Mutations in a minibinder against a Chromatiaceae acyltransferase

The target was an acyltransferase from Chromatiaceae, or possibly one domain of it: MSGDIDRRMFRLGQDAGRRTLARSPEIAAISADMAAQARRELLIHDPRLEAALYDQIPFLEAVRRLALARPGFCVRVLLFDPRAATQVGHRLIELARRLTSRVTIRRVADEDQERLDAFLIVDETGYVHRPLAERMEAIADYANPRDARRMRQDFERLWERGSVDAELRQLFI

The starting minibinder had this sequence: MKDPFEEKYSPEQKKVLNWWRRMLPLHDELMARTAQWAKENGGASEEEILAYQRKLKAKLYAHLDD

Folding the sequences together gives this model.
Amino acid sequence: MSGDIDRRMFRLGQDAGRRTLARSPEIAAISADMAAQARRELLIHDPRLEAALYDQIPFLEAVRRLALARPGFCVRVLLFDPRAATQVGHRLIELARRLTSRVTIRRVADEDQERLDAFLIVDETGYVHRPLAERMEAIADYANPRDARRMRQDFERLWERGSVDAELRQLFI
Amino acid sequence: MKDPFEEKYSPEQKKVLNWWRRMLPLHDELMARTAQWAKENGGASEEEILAYQRKLKAKLYAHLDD
Repeated sequence: MSGDIDRRMFRLGQDAGRRTLARSPEIAAISADMAAQARRELLIHDPRLEAALYDQIPFLEAVRRLALARPGFCVRVLLFDPRAATQVGHRLIELARRLTSRVTIRRVADEDQERLDAFLIVDETGYVHRPLAERMEAIADYANPRDARRMRQDFERLWERGSVDAELRQLFI
Repeated sequence: MKDPFEEKYSPEQKKVLNWWRRMLPLHDELMARTAQWAKENGGASEEEILAYQRKLKAKLYAHLDD
């Protein structure tokens, strides 16, 4: 009903507790709600950059708003297959193209593609984790800095070894 | 959806917001016309469909920042 950005489901950093999600709309809603509360960064590791979660207007608005408010690479995305993820229609990639200093996408190195989960990390504080990226089953927690920081360490290790693929560069021209 | 901070945005940030608002309907058109072209050209490879889409995108997006 309201177009107000402060309509929240749960509060990042305050409403602790693991929530099991088994439906795509629930996962998408939680992901967008948590992302909309980001103050510092959004980190996405998703083999296929699942459009049902990350090519949804509420999530994209959260990304755009953070990217406009924060200098530097505040939104970082890791994926496996740039060709599959750059299928025409993924608006997160369009945002990255327009805001290249704020939203950055890398391909996960081949040797690191044994990891088949997907996760969103918000501000080293909250997360949405899918133990198998090909399935729409997730665990979310708005306030678990211990687990969020552990996942962030994994993200940084993958990021440092990741690369900007030639296919991604062609799409940005 | 309204952005509550829009009035505080710098000129450069307002350009991005304007681009975003203009891009969304053009993106929908790009997707629809690419899908129609692919249907009409059922023997086309994935690479040929993407080449068509790249050309169409360049045309549709030519003036987004004007």

All structures and effects described here were computed, not measured by experiment.

The first step put tyrosine in place of Met31, in the binder's first helix, and predicted affinity fell. Methionine had rested against Gly89 in a target loop, whereas tyrosine only grazed the target's Asp55 and Val88. The rigid ring apparently fitted less well than the flexible chain, and the starting design remained the reference.

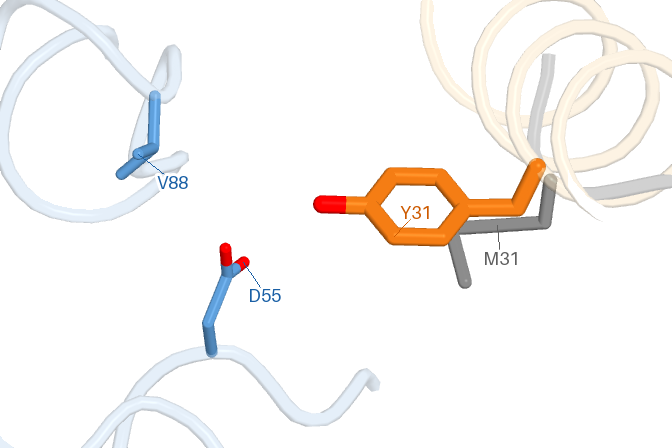
Tyrosine (orange) in place of Met31 (gray), with target Asp55 and Val88 (blue) and the old binder laid onto the new pose. Each close-up shows one of several predicted models, with close polar atoms joined by dashes; the text goes by what most predictions agree on, which may be fewer bonds.

Arginine in place of Tyr9, in the loop before the first helix, also ranked worse. Tyrosine had covered the target's Leu68, but arginine found no lasting partner, probably because a charged chain is a poor cover for leucine. The binder shifted, losing the salt bridge from its Asp3 to target Arg64 and the hydrogen bond from its Trp20 to target Glu61.

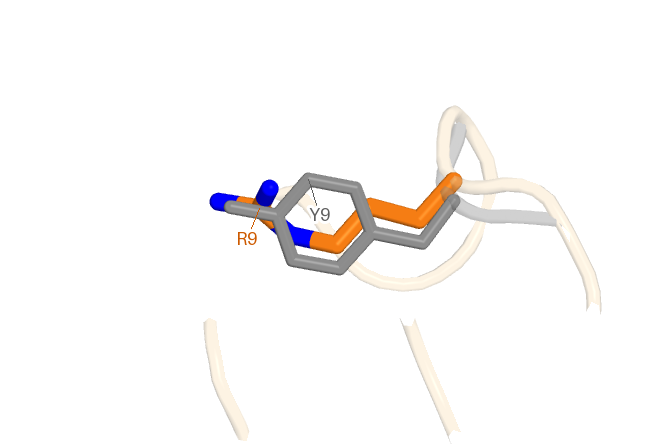
Arginine in place of Tyr9, with the old binder laid onto the new pose.

Alanine in place of Leu50, in the second helix, was expected to enhance affinity and became part of the reference. Leucine had only brushed the target's Val88, and alanine touched its Gln87 just as lightly. These contacts do not explain the gain, though a smaller side chain may have left more room beside this target loop.

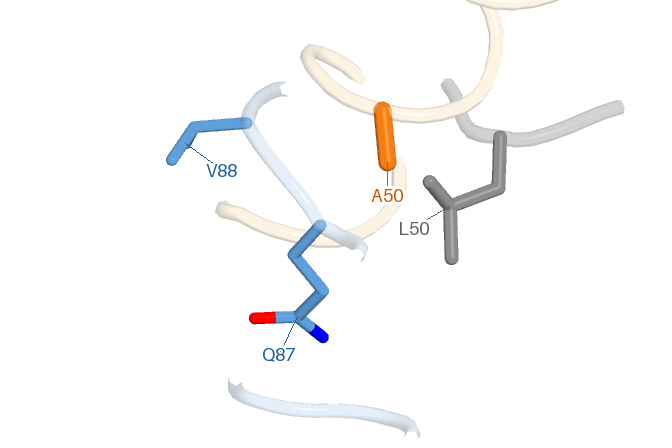
Alanine in place of Leu50, with target Gln87 and Val88.

With glutamate in place of Gln13, in the first helix, predicted affinity fell sharply. Glutamine had both leaned on the target's Leu68 and hydrogen-bonded to its backbone. Glutamate kept the side-chain contact and formed a salt bridge with target Arg102, but the hydrogen bond vanished and the binder moved, taking its Asp3 and Leu17 away from target Arg64. A carboxylate cannot donate a hydrogen bond as an amide does, and the new charge pair evidently did not compensate.

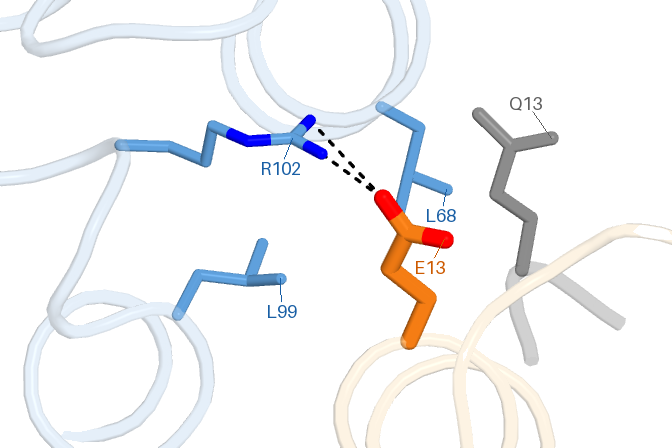
Glutamate in place of Gln13, with target Leu68, Leu99 and Arg102.

Asparagine in place of Asp28, further along that helix, was expected to give a much weaker binder. In the reference, aspartate formed a salt bridge with the target's Arg91. Asparagine, similar in size but neutral, held no persistent contact, and the pose changed, again parting the binder from target Arg64. The negative charge seems to have helped keep the helix in position.

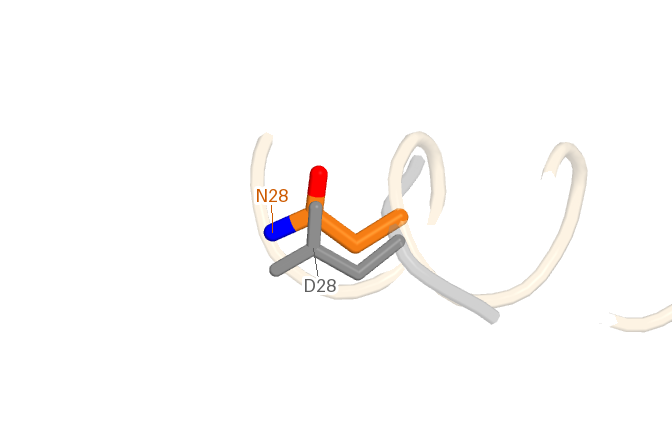
Asparagine in place of Asp28, with the old binder laid onto the new pose.

Tyrosine in place of the neighboring His27 left the ranking about the same and was not kept. Histidine had lain against the target's Gly89 and Arg91, and tyrosine retained only Arg91. The binder's Lys57 picked up Gly89, while its Met31 lost target Val88. A flat ring can lie along an arginine side chain, and in this setting either ring seemed to serve.

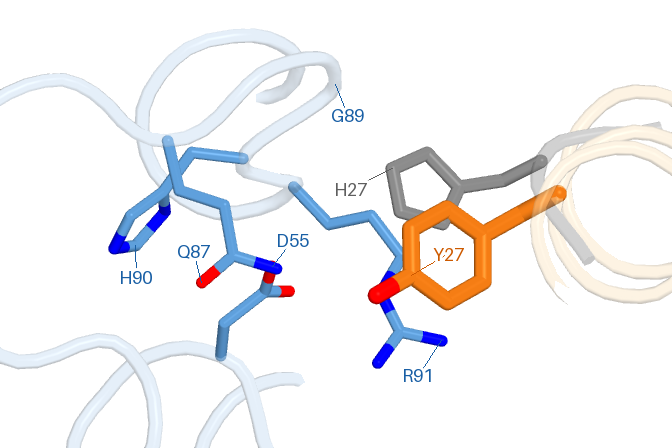
Tyrosine in place of His27, with target Asp55, Gln87, Gly89, His90 and Arg91.

Isoleucine in place of Trp20, midway along the first helix, ranked far worse. Tryptophan had nestled among the target's Leu60, Glu61, Arg64 and Leu95 and hydrogen-bonded to Glu61. With isoleucine, the binder could not be placed reliably on the target. The smaller, branched side chain offers neither the breadth of an indole nor its NH donor, which suggests that tryptophan was an anchor.

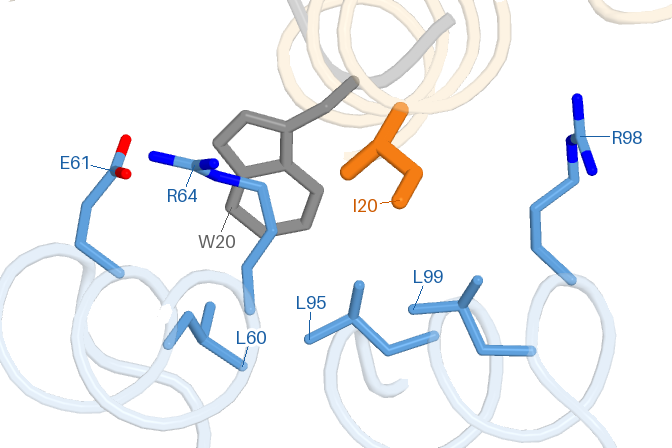
Isoleucine in place of Trp20, with the variant laid onto the earlier pose beside target Leu60, Glu61, Arg64, Leu95, Arg98 and Leu99.

When glutamate was put in place of Pro25, in the first helix, predicted affinity rose, and the mutation joined Ala50 in the reference. Neither residue kept in contact with the target, so the effect was presumably indirect. Proline disturbs helical hydrogen bonding, and its removal may have let the helices settle differently. The binder's Arg54 and Lys57 now met target Val88, while its Met31 loosened from that valine and its Asp65 lost a salt bridge with target Arg98.

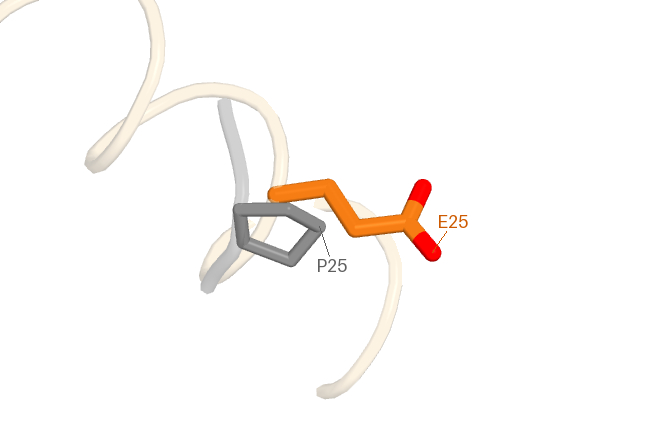
Glutamate in place of Pro25.

Valine in place of His27 was expected to reduce affinity greatly. Where histidine had met the target's Gly89 and Arg91, valine scarcely reached Arg91. The binder slid into another pose, in which its Tyr9 and Val16 left target Leu68. Valine is short and less suited to a helix, and it probably could not stand in for the ring.

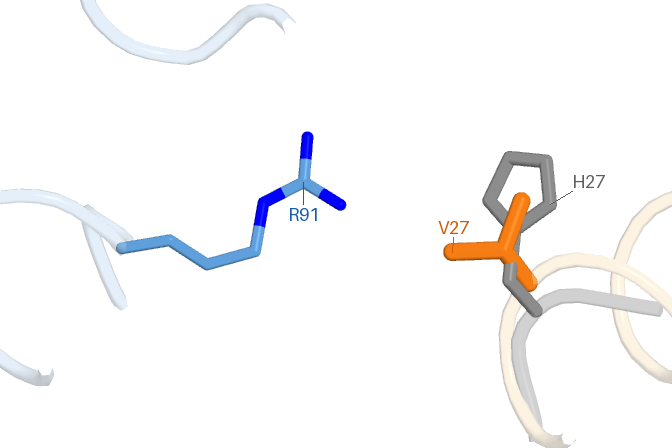
Valine in place of His27, with target Arg91 and the old binder laid onto the new pose.

Methionine in place of Gln13 ranked worse than the reference. It still touched the target's Leu68 but could not reproduce glutamine's hydrogen bond to the backbone. The binder shifted, so that its Glu12 reached target Leu99, Thr100 and Ser101, while its Tyr9 and Val16 came away from Leu68. Nonpolar contact alone did not appear to hold this end of the helix in register.

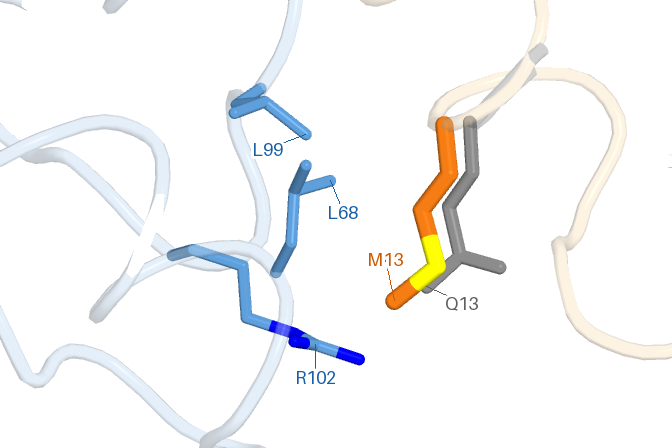
Methionine in place of Gln13, with target Leu68, Leu99 and Arg102 and the old binder laid onto the new pose.

Glutamate in place of His27 lowered predicted affinity steeply. It exchanged histidine's packing against the target's Gly89 and Arg91 for a salt bridge with Arg91. The pose moved, however, and the binder lost the bonds from its Gln13 to target Leu68 and from its Asp3 to target Arg64. As with glutamate at position 13, a new charge pair seemed poor payment for the contacts given up.

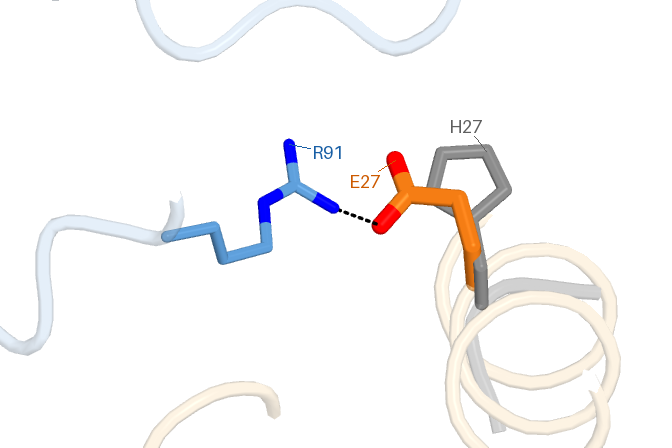
Glutamate in place of His27, with target Arg91 and the old binder laid onto the new pose.

The next step again put tyrosine in place of Met31, now alongside Ala50 and Glu25, and the design was expected to be a stronger binder. It became the reference. Methionine by then only skimmed the target's Val88, whereas tyrosine hydrogen-bonded to target Gln87 and to the backbone of Val88. The binder's Tyr61 also gained target Glu94, although its His27 left Gly89. Since the same mutation had ranked worse at the start, one or both of the intervening changes probably brought the hydroxyl within reach of these partners.

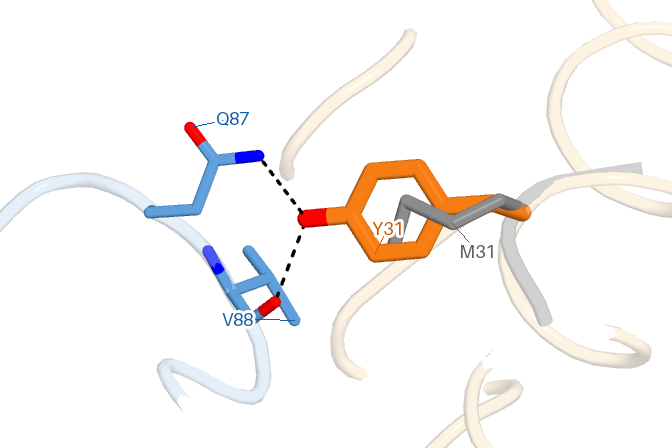
Tyrosine in place of Met31, with target Gln87 and Val88.

Aspartate in place of Phe5, in the binder's opening loop, made no appreciable difference to predicted affinity and was not retained. Phenylalanine had no regular partner on the target, while aspartate touched its Ala69. A carboxylate has little to gain from a methyl group, and the position appeared to be peripheral.

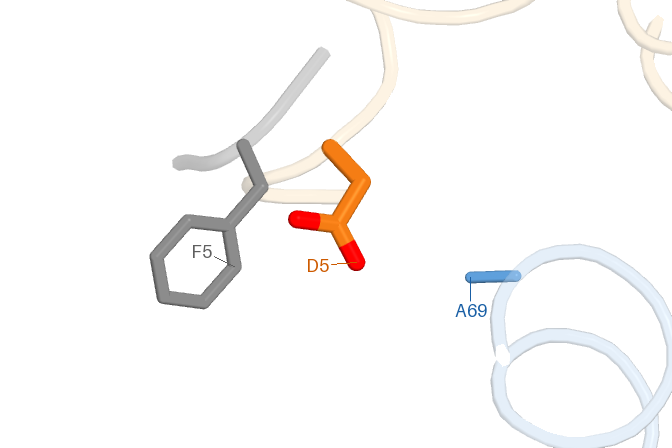
Aspartate in place of Phe5, with target Ala69.

Tyrosine in place of His27, repeated on the current reference, ranked far worse. Histidine had still rested on the target's Arg91, but the variant yielded no trustworthy binding pose. This mutation had been tolerated before Glu25 and Tyr31 arrived. The larger ring may no longer have fitted with another tyrosine one helical turn away, although the two background changes were not tested separately.

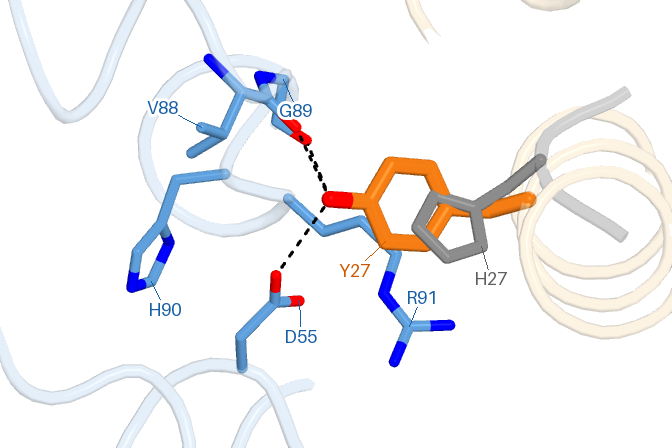
Tyrosine in place of His27, with target Asp55, Val88, Gly89, His90 and Arg91.

Leucine in place of His27 was likewise expected to give a much weaker binder. Its placement on the target was too uncertain to show what became of histidine's contact with target Arg91. Together with valine, glutamate and tyrosine, it suggested that this site needed a flat ring and, in the current reference, a compact one.

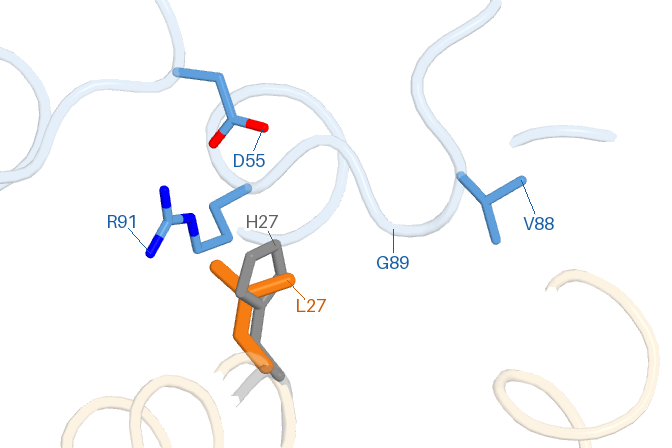
Leucine in place of His27, with the variant laid onto the earlier pose beside target Asp55, Val88, Gly89 and Arg91.

With isoleucine in place of Val16, in the first helix, the ranking hardly moved, and valine stayed. Both side chains sat against the target's Leu68 and Leu99. This nonpolar patch seemed to accept the extra carbon without rewarding it.

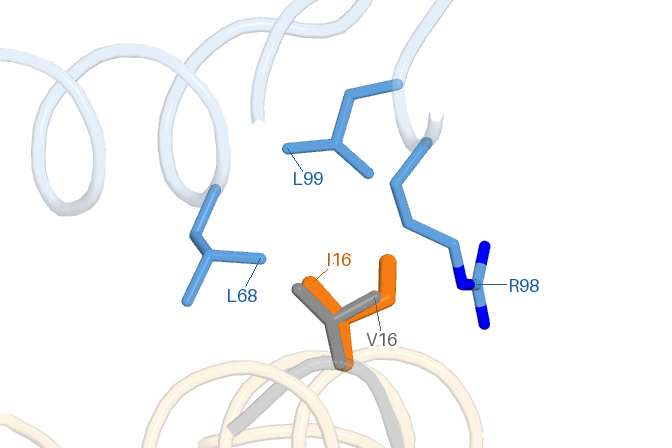
Isoleucine in place of Val16, with target Leu68, Arg98 and Leu99.

Alanine in place of Gln13 was expected to reduce affinity. It lost the hydrogen bond to the backbone of target Leu68 and made only faint contact with that residue, while the binder's Tyr61 slipped off target Glu94. Glutamate, methionine and alanine had all lacked this bond and all ranked worse, pointing to the amide as the important feature.

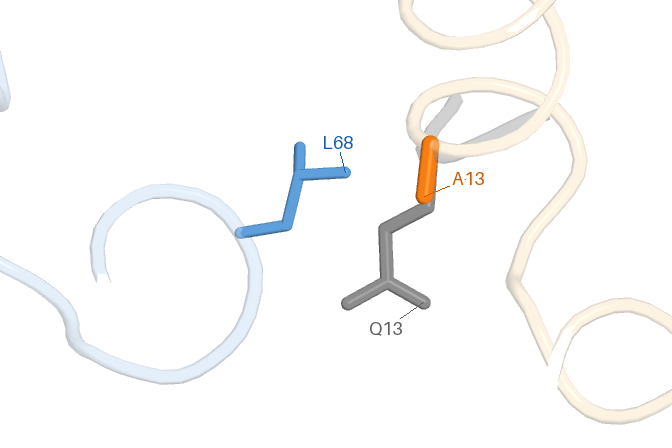
Alanine in place of Gln13, with target Leu68.

Phenylalanine in place of Ala50 left predicted affinity essentially unchanged and was not adopted. Alanine had lightly touched the target's Val88, and the ring made no sustained contact, though the binder's Asp3 gained a salt bridge with target Arg65. Since so large a residue was tolerated, size alone was unlikely to explain alanine's earlier advantage over leucine.

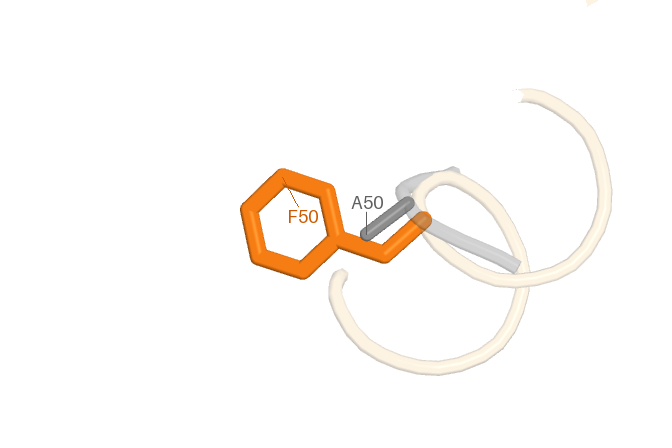
Phenylalanine in place of Ala50.

The best design carried alanine in place of Leu50, glutamate in place of Pro25 and tyrosine in place of Met31. It ranked far better than the starting design, and its interface was predicted with confidence.

Its sequence was: MKDPFEEKYSPEQKKVLNWWRRMLELHDELYARTAQWAKENGGASEEEIAAYQRKLKAKLYAHLDD

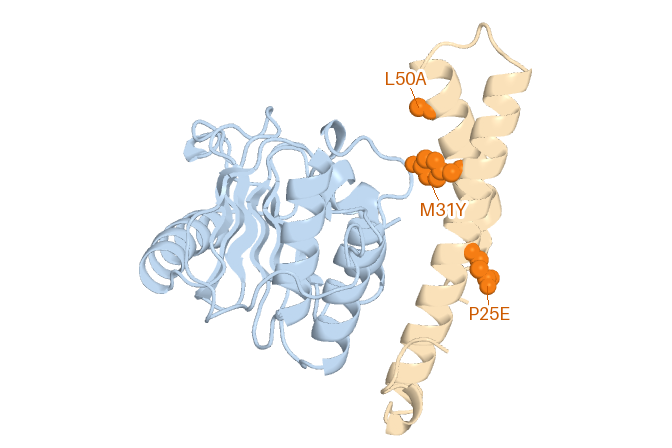
The final complex, with the target in pale blue, the binder in pale orange and the side chains that differ from the start as orange spheres.

Against this target, the predictions favored a first helix anchored by tryptophan at position 20, lying among target Leu60, Glu61, Arg64 and Leu95 and donating a hydrogen bond to Glu61. Around target Leu68, they favored the binder's aromatic Tyr9, the amide of Gln13 for the backbone hydrogen bond, and valine or isoleucine at position 16. Near target Arg91, they preferred a compact ring, histidine, at position 27 and, where it was tested, a negative charge at 28. Tyrosine at 31 was favored for hydrogen bonds to target Gln87 and Val88, but only once position 50 held alanine and position 25 held glutamate in place of proline. Position 5 was tolerant of change, and position 50 accepted phenylalanine as well as alanine. The predictions argued against shrinking the tryptophan, removing the ring at 9 or 27, enlarging the ring at 27 in the final design, and trading a well-placed hydrogen bond or packing contact for a salt bridge to one of the target's arginines.